Variants of a minibinder designed against a Cyanovirin-N domain-containing protein

The starting design was a 78-residue minibinder whose two helices lay against the strands and loops of its target, a Cyanovirin-N domain-containing protein from leotiomyceta. All structures and outcomes here were computed from models of the interface, not measured.

Target sequence: MSFHLSAEDIRIDDNHILRARLRNENGDWEDAEIDLNEHIGNEDGMIHWDGVNFSHSAENVTFSIEGGGQVPVLRTFLRSRDGEEFSRDVNLAERIENHNGRFVYV

Starting design: QREHLSEEERKRIEAYEVEIERLQRKIRDAKEALERSRRRSRKAGVESPEERRLRERILVLYSNYLTTLSELLAARRQ

Here is the predicted structure of the unmutated complex.
């Protein structure tokens, strides 16, 4: 399930901390965060899940809701081994969910 | 037919269209990365672990693209 549909004030701080207010099972809102550097990596300028520390070689990490409000996208520039920078993106809902007011990497 | 779509239907179609464009770009990017990795290979015909990961990623991206395209076409028919 896409977490953004039960979240408010979604943002990425310090280029790697996803923060939001998440709705829990009781309908209450909780402050939540998850460190994307534990789950996203950079392999020769390619962003990927199941990696680490992507932000160490990233610039201008941004978050936006795209596709008519349906897609929570991280966008950034990643540096390759050769030093070239590439525009990259990932749909955070692919692997991040809201479970009872907490971010869970699935 | 499209002139009578609800706001919800129009947003759903737009989301599919944007996602298709995003997936096409990701496929192009992964293919470019695979080509860079192949140029670094010292042994012709031997796939490196990096090349295998990129090839597998490309296959997943194509699958997602085709699924999303199918959903878009179905949404346009209502």

Helix 1 made most of the contacts. Binder A15 and V18 rested on target Q70 and G67, R22 formed salt bridges with target D89 and E94, and D29 paired with target R88. Helix 2 approached target E43, D44 and R81. Residues belong to the binder unless marked as the target's.

Variant 1, A15Y with R53A, ranked worse than the start. Tyrosine touched target Q70, as alanine had, while shortening R53 on helix 2 removed a salt bridge to target E43. Either change could have been responsible.

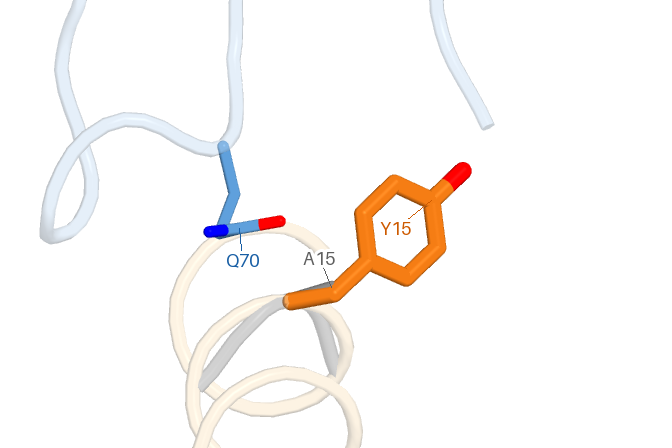
A15Y beside target Q70, with the old binder laid onto the new pose, the old side chain gray, the new one orange and the target residue blue. Here and below, any dashes link polar atoms that lie close in one sampled model; only those that persist from model to model count as bonds in the text.

Variant 2 paired E50R with T68Q and strengthened predicted binding, becoming the running best. E50 had paired with target R81 but sat near the acidic target E43 and D44. Arginine instead lay against target E43, perhaps easing repulsion. Position 68, also on helix 2, made no lasting contact in either form.

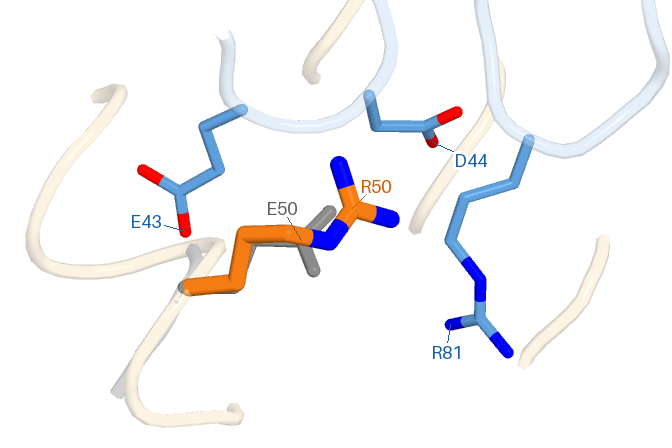
E50R with target E43, D44 and R81.

With A15L and R53E, variant 3 was far less likely to bind, by the model, and had no reliable pose. Leucine added bulk beside target Q70, and glutamate put a negative charge where arginine had paired with target E43, plausibly causing repulsion.

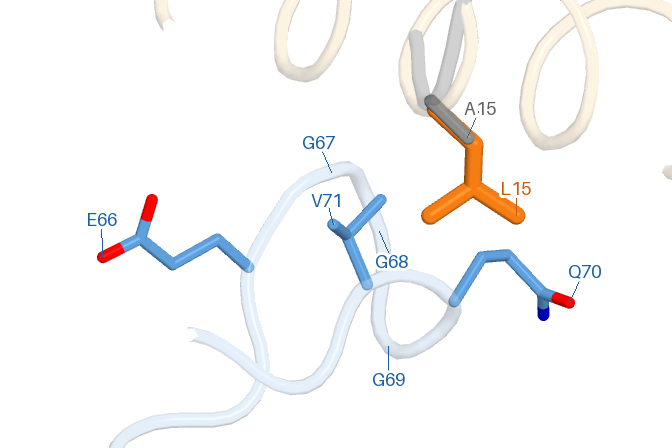
A15L, laid onto the earlier pose, near target G67, Q70 and V71.

Variant 4, D29N with S70A, ranked about level with the running best and was not kept. Neutral asparagine traded the salt bridge to target R88 for a hydrogen bond and touched target M46, while position 70 stayed off the interface. Elsewhere, R36 gained a bridge to target D44, while R22 and R53 lost theirs to target D89 and E43.

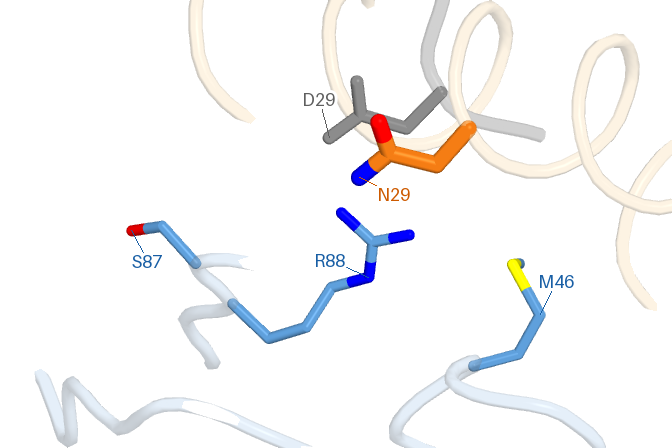
D29N with target M46, S87 and R88.

E19D and R53E made the modelled interaction far weaker in variant 5, which could not be placed confidently. E19 on helix 1 had hydrogen-bonded to target N91. Its shortening could not be separated from the charge reversal facing target E43, although the resemblance to variant 3 cast suspicion on R53E.

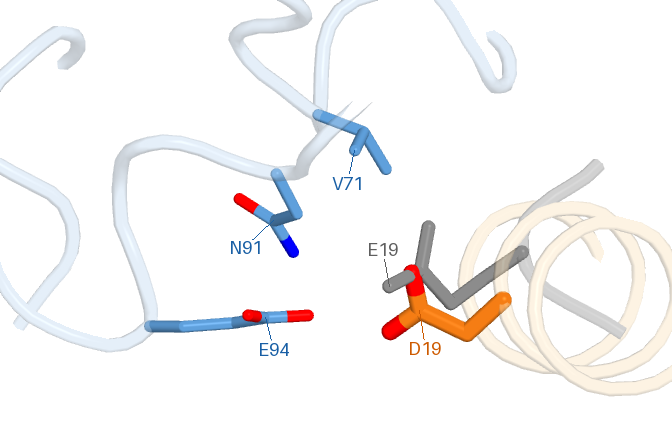
E19D with target V71, N91 and E94.

Variant 6 carried V18K and R53L and ranked far worse. Lysine lost valine's packing against target G67, and uncharged leucine could not pair with target E43. The binder shifted, also separating A15 from target Q70 and E19 from target N91.

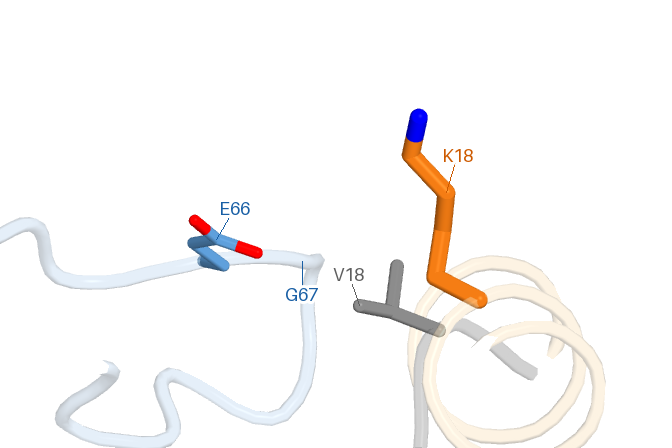
V18K with target E66 and G67.

Together, K26A and R57K were expected to help, and variant 7 became the running best. Alanine gave up a hydrogen bond to the backbone of target D89, while position 57 on helix 2 moved its hydrogen bond from target H48 to the backbone of target I47. On helix 1, K11 and E14 newly engaged target G68, and E19 met target V71. Closer seating of that helix may explain the gain.

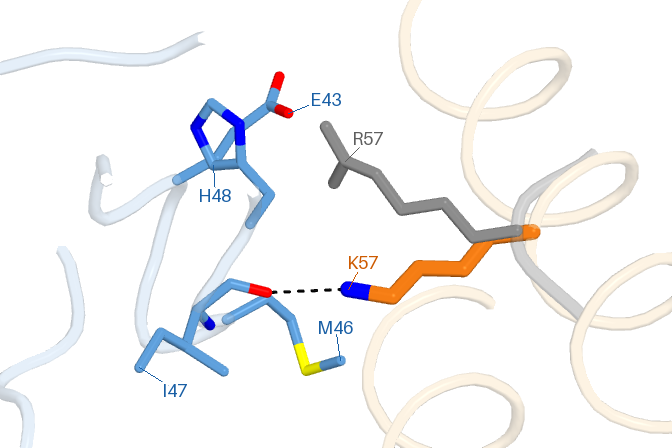
R57K with target E43, M46, I47 and H48.

In variant 8, E19D with R25Y, predicted binding was far weaker, and no dependable pose emerged. Aspartate shortened a side chain that had reached target V71 and N91. Tyrosine removed a positive charge near target R75, but could not reproduce the R25 salt bridge to target D89, a possible cause of the drop.

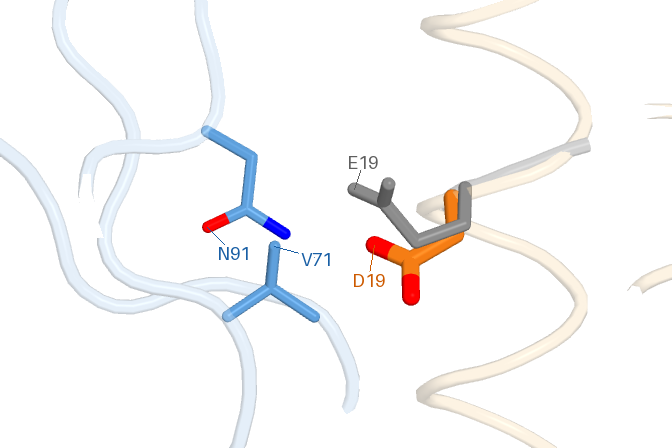
E19D, laid onto the earlier pose, with target V71 and N91.

Variant 9 combined A15Y with R50E and ranked worse. Tyrosine touched target Q70 and V71, but the backbone hydrogen bond from position 15 to target G67 disappeared, suggesting that the ring held the helix off this loop. Position 50 exchanged a salt bridge to target D44 for one to target R81.

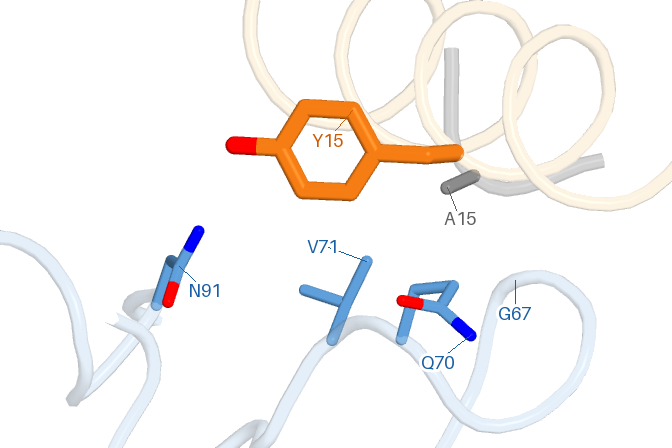
A15Y with target G67, Q70, V71 and N91.

The D29P and R36I pair in variant 10 was expected to hurt greatly, and its placement was uncertain. D29 had paired with target R88, and R36 had lain against target F86. Proline removes the charge and tends to disrupt helices, so distortion of helix 1 was plausible, though the shorter, branched isoleucine may also have contributed.

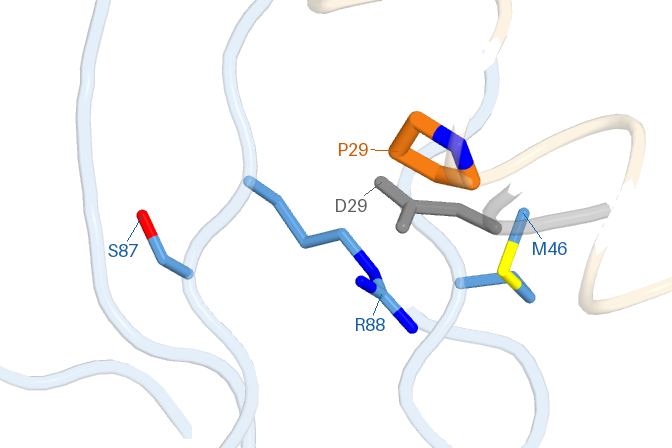
D29P, laid onto the earlier pose, with target M46, S87 and R88.

Variant 11, K11H with R22A, ranked far worse and yielded no trustworthy pose. K11 had only touched target G68, whereas R22 had stretched across target V73, V90 and N91 and bridged target D89 and E94. Alanine offers neither that reach nor that charge, making it the likelier cause.

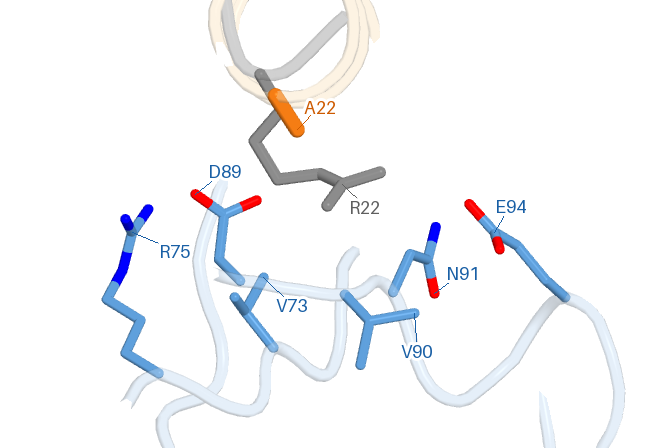
R22A, laid onto the earlier pose, with target V73, D89, N91 and E94.

With E19D and R50E, the modelled interaction got weaker in variant 12. The shorter aspartate only grazed target V71 and N91 and lost its hydrogen bond. Glutamate at 50 regained target R81 at the price of nearby like charges, and R22 lost its bridge to target E94.

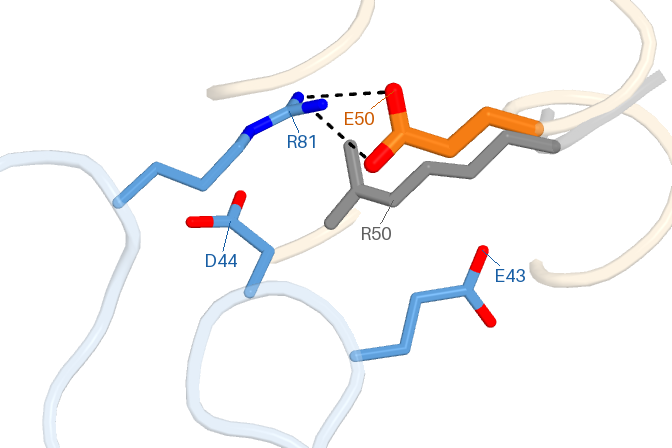
R50E with target E43, D44 and R81.

Variant 13, K11R with R50E, left predicted binding essentially unchanged and was set aside. Arginine rested on target G68 as lysine had. Position 50 again switched partners from target D44 to R81, suggesting that this patch of mixed charge could accommodate either sign.

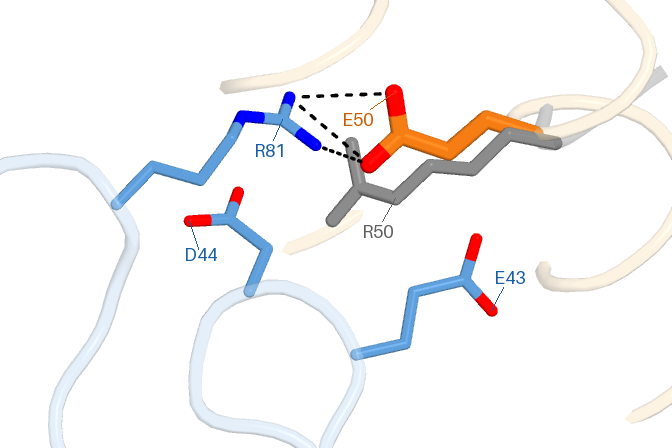
R50E beside target E43, D44 and R81.

R22K and R53I made variant 14 far less likely to bind, by the model, and left its pose unresolved. Lysine keeps the charge but lacks the broad guanidinium group that may have let arginine engage both target D89 and E94. Isoleucine also removed the charge facing target E43, so the blame could not be assigned.

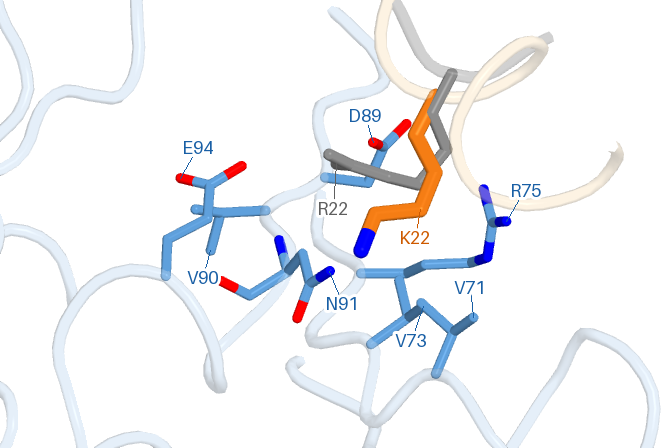
R22K, laid onto the earlier pose, with target V73, D89, N91 and E94.

Variant 15 introduced E14T and A15T and ranked worse. T14 still touched target G67 but lost the hydrogen bond to the backbone of target G68. T15 added contact with target V71 but lost the backbone bond to target G67. The branched threonines apparently suited this glycine-rich loop poorly.

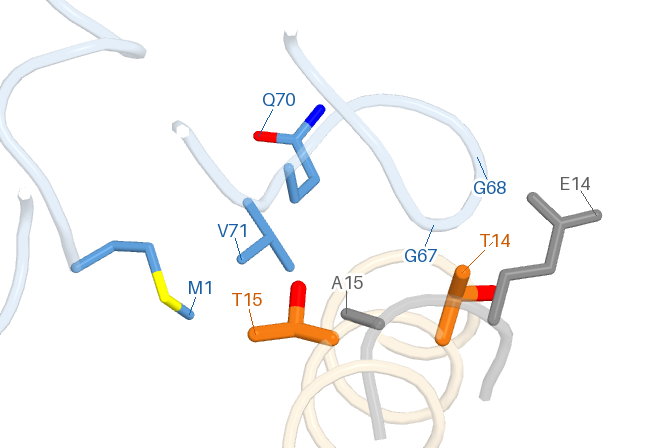
E14T and A15T with target G67, G68, Q70 and V71.

With A15G and R77N, the modelled interaction got stronger, and variant 16 became the running best. Glycine gave up packing against target Q70 but kept the backbone bond to target G67, perhaps allowing a closer fit. Position 77 had no stable contact before or after. Elsewhere, R36 and E51 gained salt bridges to target D44 and R81, while R50 and R53 lost theirs.

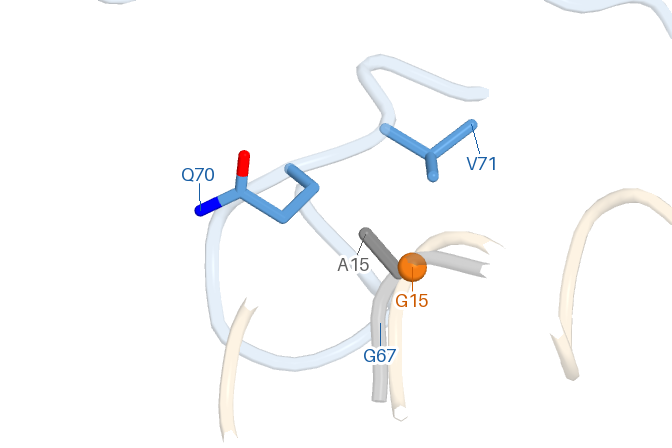
A15G with target G67, Q70 and V71.

Variant 17, R22Y with R50E, had far weaker predicted binding and no convincing pose. Neutral tyrosine could not replace arginine's salt bridges to target D89 and E94. Because R50E had been tolerated in variant 13, R22Y was the likelier cause.

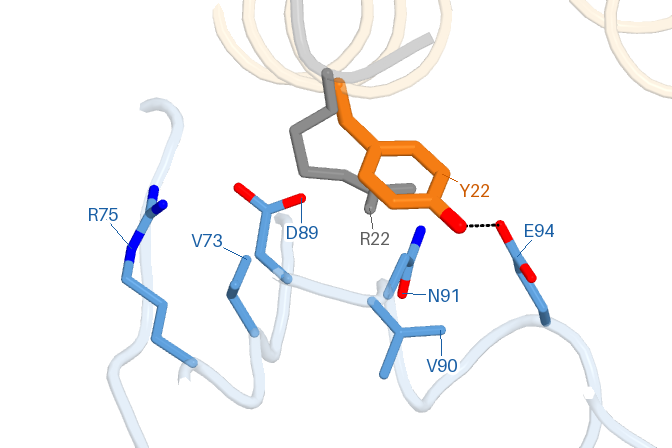
R22Y with target V73, D89, N91 and E94.

E19D and V46E made little difference to the ranking of variant 18, and the running best stood. This time aspartate retained contact with target V71 and the hydrogen bond to target N91, without lying close to the like charge of target E94. Position 46, in the binder's loop, stayed out of steady contact.

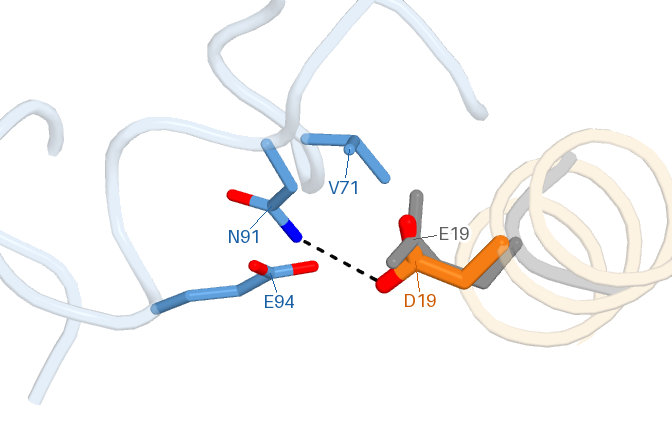
E19D beside target V71, N91 and E94.

Variant 19, A33T with L54A, was expected neither to help nor to hurt and was not kept. Threonine on helix 1 kept target M46 and reached target D44, while alanine on helix 2 lost target D44 and R81 but still touched target E43. New packing of I58 against target E43 and M46 may have offset the losses, which included the bonds from R36 to target D44.

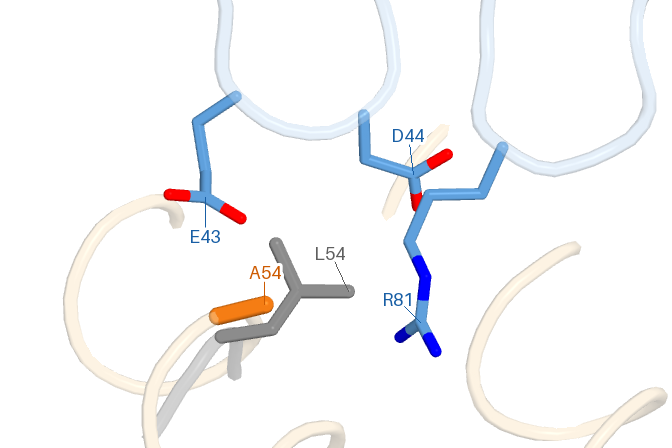
L54A with target E43, D44 and R81.

The best design overall was variant 16, carrying A15G, K26A, E50R, R57K, T68Q and R77N. It ranked far better than the start, and its interface was predicted with confidence.

Final design: QREHLSEEERKRIEGYEVEIERLQRAIRDAKEALERSRRRSRKAGVESPRERRLREKILVLYSNYLTQLSELLAARNQ

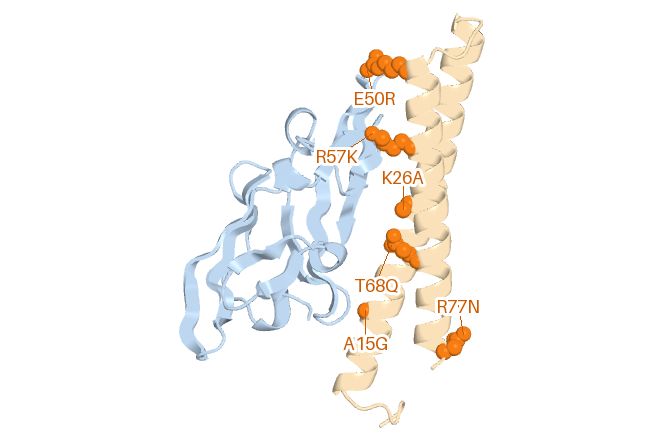
The final complex, with the target pale blue, the binder pale orange and side chains that differ from the start as orange spheres.

The predictions favored a helix anchored by arginine at 22, facing target D89 and E94, with R25 also bridging target D89. Beside the loop at target G67 and G68, they favored glutamate at 14, valine at 18 and a very small residue at 15. Position 19 accepted either acid when it reached target N91, and position 29 accepted aspartate or asparagine against target R88. Farther along, A33 and L61 covered target M46, while R36, R40, E51 and K57 supplied complementary charges around target E43, D44 and R81. Position 50 tolerated either charge in at least one setting.

The predictions disfavored replacing R22, enlarging position 15 and putting proline within helix 1. Every variant that replaced R53 also ranked lower, which contacts alone did not explain, since the best design lacked its salt bridge. Because all mutations came in pairs, these preferences for individual positions remain inferences.